Researcher: The target is a bacterial protein with a carboxymuconolactone decarboxylase-like domain. The site is largely helical, mixing hydrophobic patches with charged side chains and some loop. The binder is a helical minibinder of 76 residues.

Target sequence: MPRIPEITDRNEVAEEVRHHADSIIASRGRIQPPYNVLLHSPDIAARTAHLAGYSIYDSLMPMDVKEIAISTAARGLNCEYAFASHISIARDVGVSAETLDVITSGAPTESLATEDRQIIDFVRHILEAPNRVPDTLFSEMESRFGLETLVELTGIVGAYAALACTLNVFEVEAPEER

Starting binder: SDEQERLLREIYRLVARMERVKEKLAEGVDDELIREFDRLFERALEVLEELEDLDDPDENRYYQARYAVYHAYGIV

Computed backbone of the complex, before any changes:
């Protein structure tokens, strides 16, 4: 059970700010986790859903790149909710078993194909002290993706890091554990 | 197989219905529509399980269908 009450009905949100709950329902079909705890602050909930919605619906980034990055971020922040969901999606979009195992275990990436190693190492350097991406890796990522996509990838990692903070603090249950 | 094709067609029909319900919700939130979305999602998960349990499943088509369901759901 989450540490705070779940909001599952739009009428639980004050009328003046209920449009924020409605925007989430419109894009997601219902008030689903983590919005069921985030809606205690409707302005944050709506903006969180909007940014996550970009990653889900609007980003043109290759699906395997995106899911490797999100799964790595969720693992790095020990966010079981996001990890359970996104490691499964990563498998569904064709990420190799070897790469999934490295993400899951936190193991070094040396044995992986360069394309997968680059993404995992990029995300780990963002999230692990000293939180600096080494110059060589940065240059490789910029050459591979270009500035627009690299900024987008970095932003998606940040969005899921913020979601992970929420999910962890309020102890939102992973889908398979309900 | 004929059973695999039937299940895949049903999944993609359910996904299309989920998207149409979201379009209607964008025009006005309604509890009946929310319950319909939940029912469609739960049904889609049931059909995915049937597809996974077939004797000789096409794994690539299963993963594609599963992705389509979760994409429509907007999982975070």
């Amino acid at each position: 059970m989450p540490r705070i009450p779940e909001i599952t009905d739009r009428n639980e949100v004050a009328e003046e700010v209920r449009h924020h709950a409605d925007s989430i329902i419109a894009s997601r079909g219902r008030i689903q986790p983590p919005y069921n705890v985030l809606l205690h602050s409707p302005d944050i909930a709506a903006r969180t859903a909007h940014l996550a919605g970009y990653s889900i619906y609007d980003s043109l980034m290759p699906m395997d790149v995106k899911e490797i990055a999100i799964s790595t971020a969720a693992r790095g922040l020990n966010c079981e909710y996001a990890f359970a969901s996104h490691i499964s999606i990563a498998r569904d979009v064709g990420v190799s078993a070897e790469t999934l195992d490295v993400i899951t275990s936190g193991a070094p990436t040396e044995s992986l194909a360069t394309e997968d190693r680059q993404i995992i190492d990029f995300v780990r350097h963002i999230l692990e002290a000293p939180n600096r991406v080494p110059d060589t890796l940065f240059s490789e990522m910029e050459s591979r993706f270009g500035l627009e996509t690299l900024v987008e990838l970095t932003g998606i990692v940040g969005a899921y890091a913020a979601l992970a903070c929420t999910l962890n603090v309020f102890e939102v249950e992973a889908p398979e554990e309900r | 197989s004929d059973e695999q094709e039937r299940l895949l067609r049903e999944i993609y029909r359910l996904v299309a219905r989920m998207e149409r319900v979201k379009e209607k919700l964008a025009e006005g939130v309604d509890d009946e529509l929310i319950r319909e979305f939940d029912r469609l999602f739960e049904r889609a998960l049931e059909v995915l399980e049937e597809l996974e349990d077939l004797d000789d499943p096409d794994e690539n088509r299963y993963y594609q269908a599963r992705y389509a369901v979760y994409h429509a759901y907007g999982i975070v």

Modeller: Every structure here is computed, as is every gain, loss or tie; none is measured.

Researcher: What does L25F do, in the binder's first helix?

Modeller: It comes out behind in the prediction. The leucine rests against target I25 and G29, whereas the phenylalanine mutant cannot be placed with confidence. The ring may be too bulky there. The starting binder remains the working design.

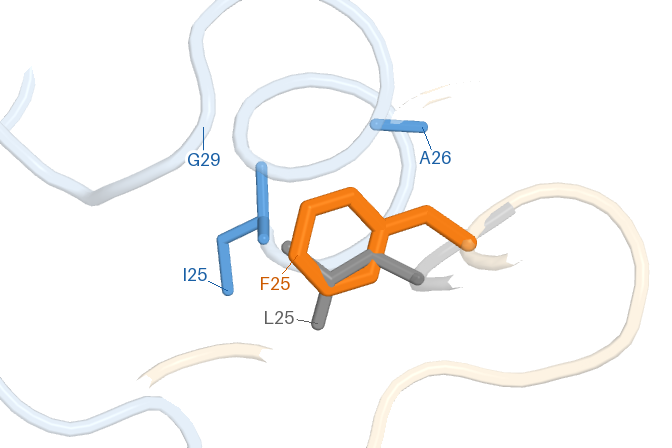
L25F near target I25, A26 and G29, with the old side chain gray, the new one orange and target residues blue. The close-ups each come from a single predicted structure, whose polar contacts are dashed; some don't hold up in repeat predictions, and the text doesn't count them.

Researcher: And V76G, at the binder's C-terminus?

Modeller: The prediction is about level, so valine stays. Its packing on target P34 and L163 gives way to a backbone hydrogen bond with target Y35. Binder G74 gains a bond and I75 loses some packing, so the changes may cancel.

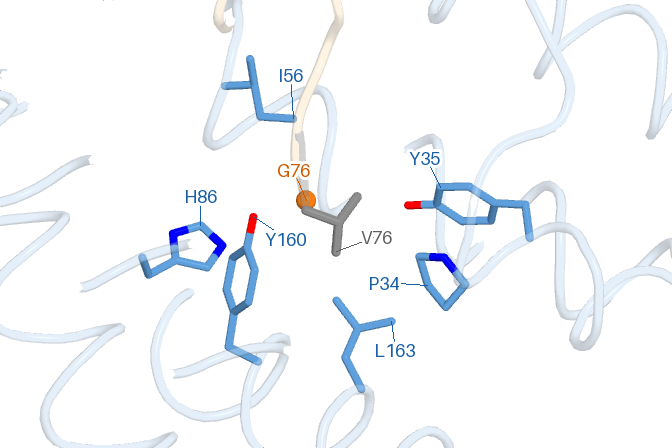
V76G with target P34, Y35, I56, H86, Y160 and L163.

Researcher: What about D38E in helix 2?

Modeller: That comes out ahead and enters the working design. Both acids form a salt bridge with target R30, but the longer one may let the binder settle differently. Binder G74 now bonds to target Q32 and I75 meets target I56, although K22 loses its bond to target Y57.

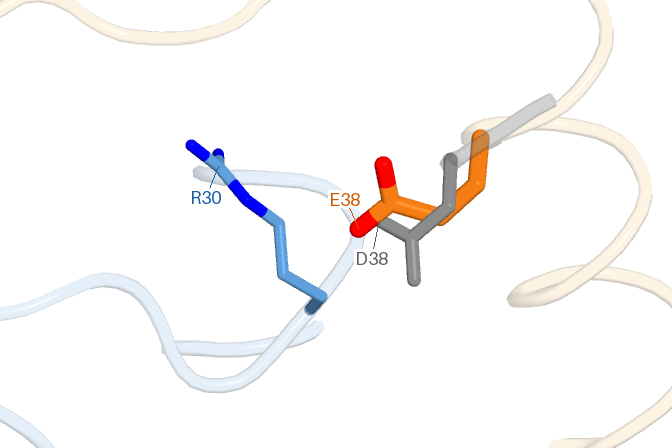
D38E beside target R30.

Researcher: Suppose we combine K22Y/L45S/Y67A/Y73F, across all three helices?

Modeller: The mutant falls far behind, with no reliable predicted placement, and is dropped. Alanine removes the ring that covers target M63, I89 and V93, a plausible cost. But K22 and Y73 also contact the target, along its R28 to R30 stretch, so no single substitution can be blamed.

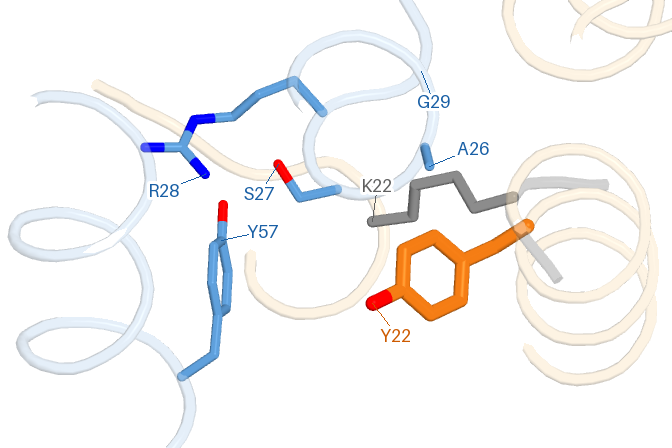
K22Y with target A26, S27, R28, G29 and Y57.

Researcher: How does V76G fare with E38 present?

Modeller: Here it comes out ahead in the prediction and is kept. Valine's contacts with target P34, Y81 and H86 are replaced by a backbone bond to target Y160, while binder I75 loses packing. Glycine's flexibility may help the tail settle, but the earlier tie suggests that any benefit depends on context.

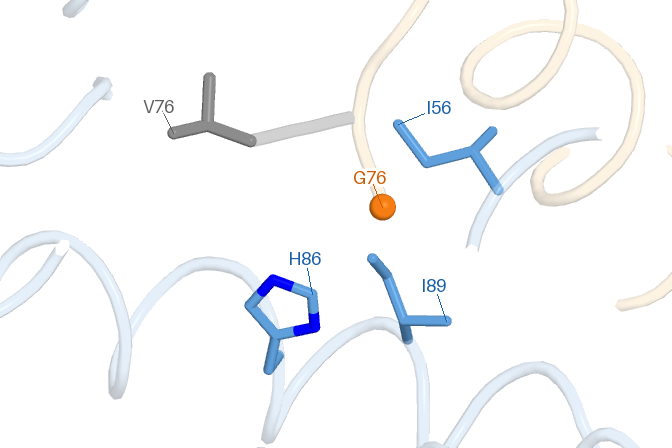
V76G near target I56, H86 and I89, with the old binder laid onto the new pose.

Researcher: What happens with K22R/L25F/Y63W/G74D, in helix 1, helix 3 and the tail?

Modeller: It lands far behind and is discarded, with no convincing modelled complex. Larger side chains replace those lying on target I25, R28, G29, R91 and D92, and an acid replaces the glycine that bonds to target Q32. L25F is already unfavorable alone, though the others may contribute.

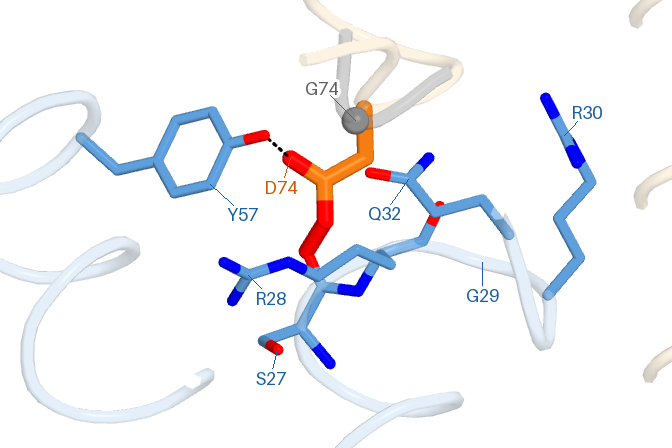
G74D with target S27, R28, G29, R30, Q32 and Y57.

Researcher: And A26R/F37L/E38N/L45T, in the first two helices?

Modeller: Behind in the prediction, so nothing carries forward. Binder F37 spans target R28, G29 and R30, but leucine reaches only G29. N38 gives up the charge near R30, and T45, like the leucine before it, has no lasting contact. Binder R26 leans on target A26, while L25 loses its packing. Thinner coverage of this stretch is a likely cause.

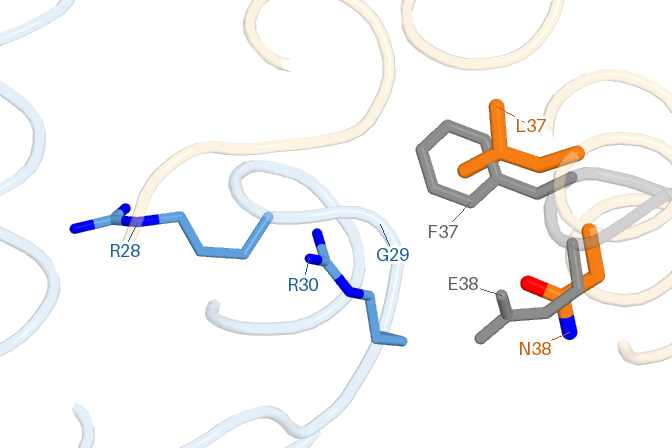
F37L and E38N facing target R28, G29 and R30.

Researcher: What of V29H/F37Y/L45W/R66E, from the first loop through helix 3?

Modeller: The prediction puts it far behind, with no trustworthy pose, and it is set aside. Binder R66 pairs with target D92 and E177, so glutamate could turn attraction into repulsion. Histidine also replaces a small hydrophobic residue against target R10, D22 and I25. These effects cannot be separated from the added bulk at 37 and 45.

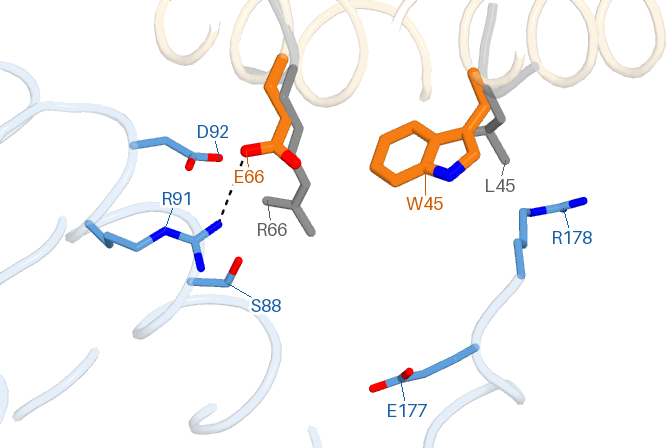
R66E and L45W with target S88, R91, D92, E177 and R178.

Researcher: What does R66K do alone?

Modeller: It comes out behind, so arginine stays. Lysine preserves the packing and salt bridge with target D92 but loses the links to target S88 and E177. Positive charge alone seems insufficient; reaching several polar partners may matter more.

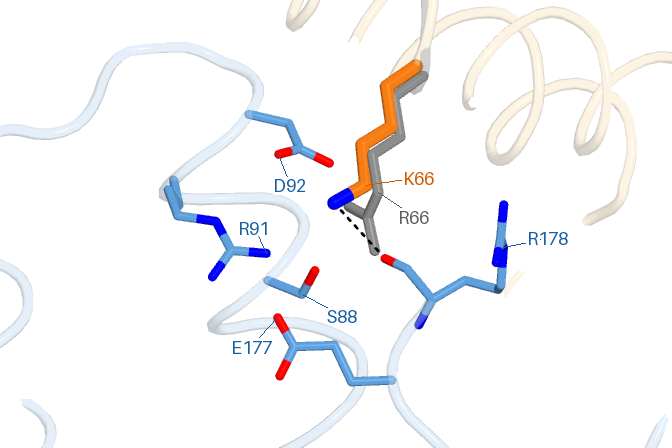
R66K with target S88, R91, D92, E177 and R178.

Researcher: How about V29I/F37H/R66H/H71M, in the first loop and helices 2 and 3?

Modeller: This mutant moves ahead in the prediction and becomes the working design. Binder H66 hydrogen-bonds to target D92 and the R178 backbone, without placing arginine's charge beside target R91. M71 trades a bond to the target I56 backbone for packing on that residue, and retains Y57, a patch suited to a flexible hydrophobic chain. I29 keeps valine's partners, while H37 touches only target G29. The credit belongs to the set.

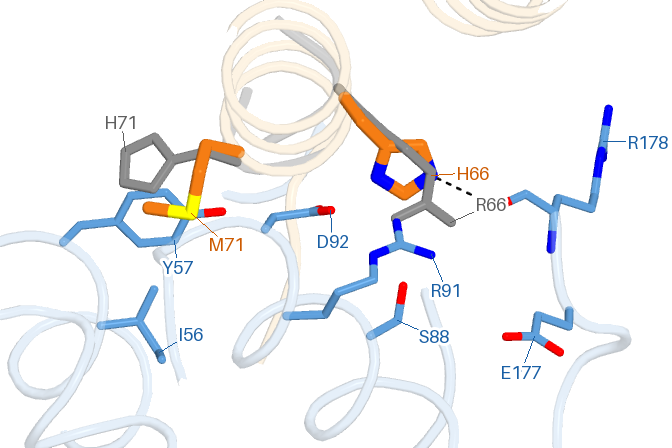
R66H and H71M with target I56, Y57, S88, R91, D92, E177 and R178.

Researcher: And A26K/I34F/H66T/I75R, in the three helices and the tail?

Modeller: It comes out far behind and is not kept. Binder T66 still touches target D92 but loses histidine's hydrogen bonds. F34 leaves target I25 and only grazes G29 and R30, and the binder's E38 salt bridge disappears. K26 meets target A26, and R75 exchanges target I56 for I89 and backbone bonds to S85 and R178, apparently without compensating.

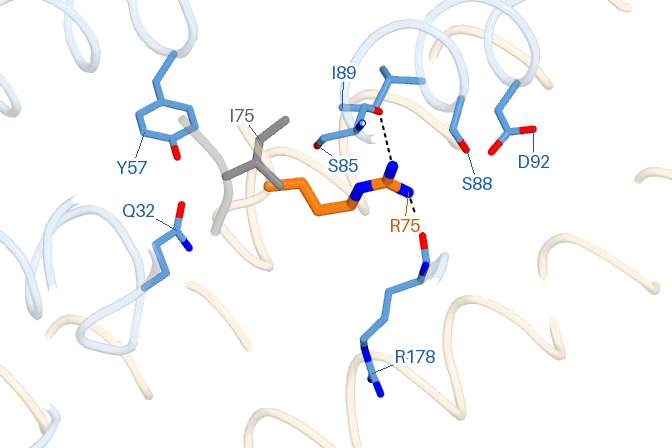
I75R with target Q32, Y57, S85, S88, I89, D92 and R178.

Researcher: What comes of E42Q/Y63S/Y67E/Y70W, in helices 2 and 3?

Modeller: It trails the working design, which stands. Binder Q42 loses the salt bridge to target R178, S63 moves from target R91 and D92 to V93, and E67 loses target I89 and D92. W70 picks up both, but putting an acid against hydrophobic target M63 and V93 probably costs something.

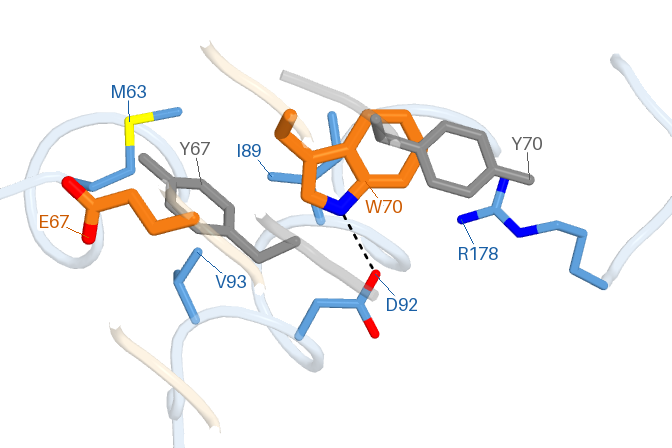
Y67E and Y70W with target M63, I89, D92, V93 and R178.

Researcher: What about G74E alone, in the tail?

Modeller: Far behind in the prediction; glycine stays. Glutamate adds contacts with target S27, R28 and Y57, but the backbone bond to target R30 goes, as do neighboring I75's contacts with target R28 and I56. A side chain here may crowd the tail, so extra contacts need not mean a better fit.

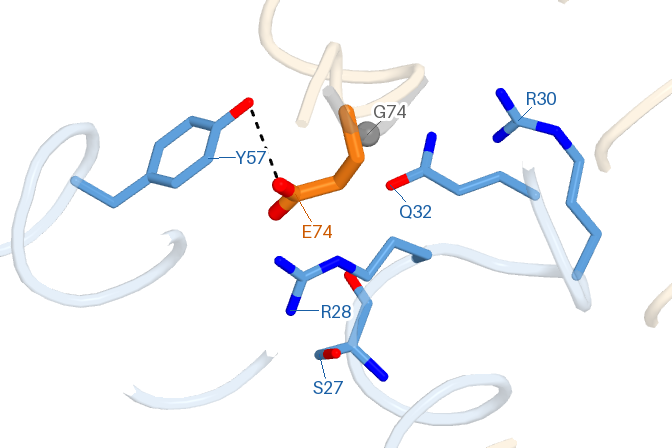
G74E with target S27, R28, R30, Q32 and Y57.

Researcher: And Y73D, at the end of helix 3?

Modeller: It comes out about even and is not adopted. Tyrosine's packing and hydrogen bonds with target R30 become a salt bridge, plus a backbone bond to target Q32. Binder E38 and E42 lose their salt bridges, which may offset the gain.

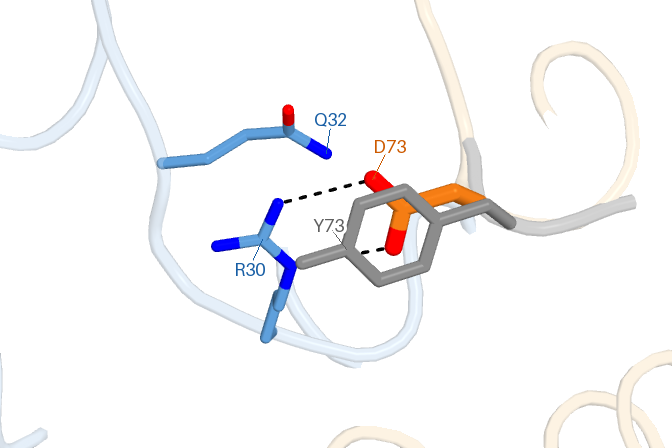
Y73D beside target R30 and Q32.

Researcher: What if it comes within I29V/I34V/E46D/Y73D, adding changes in the first loop and helix 2?

Modeller: That comes out ahead in the prediction and is kept. Binder D73 again pairs with target R30, and V34 packs on R30 instead of target I25. V29 holds target D22 and I25 but loses R10. D46 bridges to target R178, which the glutamate does not, and E42 keeps its own bridge. Since Y73D alone ties, the other substitutions probably contribute, though none is isolated.

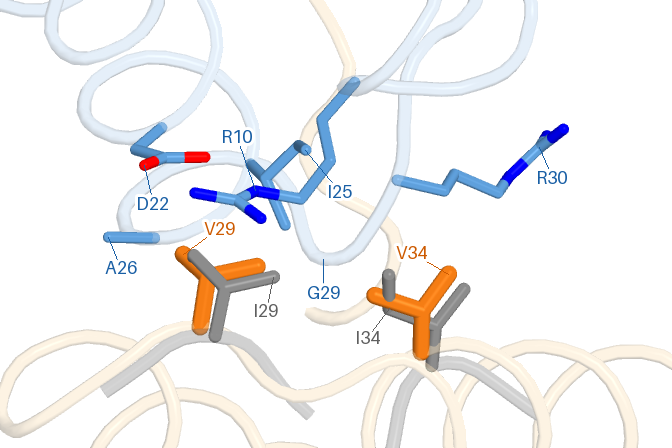
I29V and I34V with target R10, D22, I25, A26, G29 and R30.

Researcher: Which design is best overall?

Modeller: That last mutant, which carries I34V/F37H/D38E/E46D/R66H/H71M/Y73D/V76G relative to the start. It comes out far ahead of the starting binder, with a confident predicted interface.

Final binder: SDEQERLLREIYRLVARMERVKEKLAEGVDDELVREHERLFERALDVLEELEDLDDPDENRYYQAHYAVYMADGIG

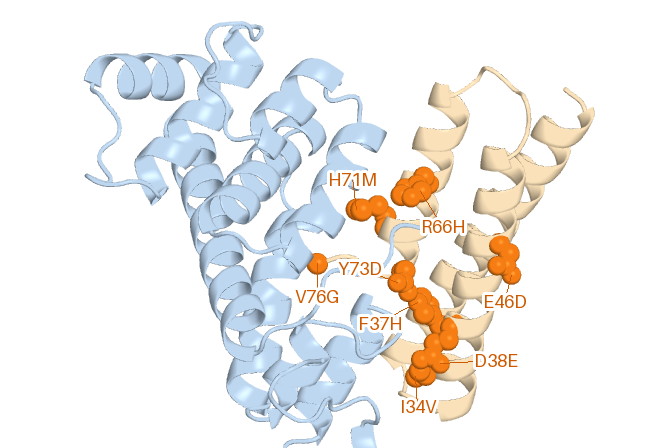
The final complex, target pale blue and binder pale orange, with side chains that differ from the start as orange spheres.

Researcher: So what does this target want from a binder?

Modeller: The predictions favor modest hydrophobic side chains at binder 25 and 29 against target I25, tyrosine at 67 over target M63, I89 and V93, and methionine at 71 on target I56 and Y57. They favor acids at 38 and 73 around target R30 and at 42 and 46 near target R178, with a hydrogen-bonding residue such as histidine at 66 facing target D92. Several of these preferences rest on combined substitutions. In the tail, they favor I75 flanked by glycines whose backbones can bond to the target.

On single substitutions, the predictions argue against phenylalanine at 25, lysine at 66 and especially glutamate at 74. Less certainly, they discourage an acid at 66 or removing the ring at 67.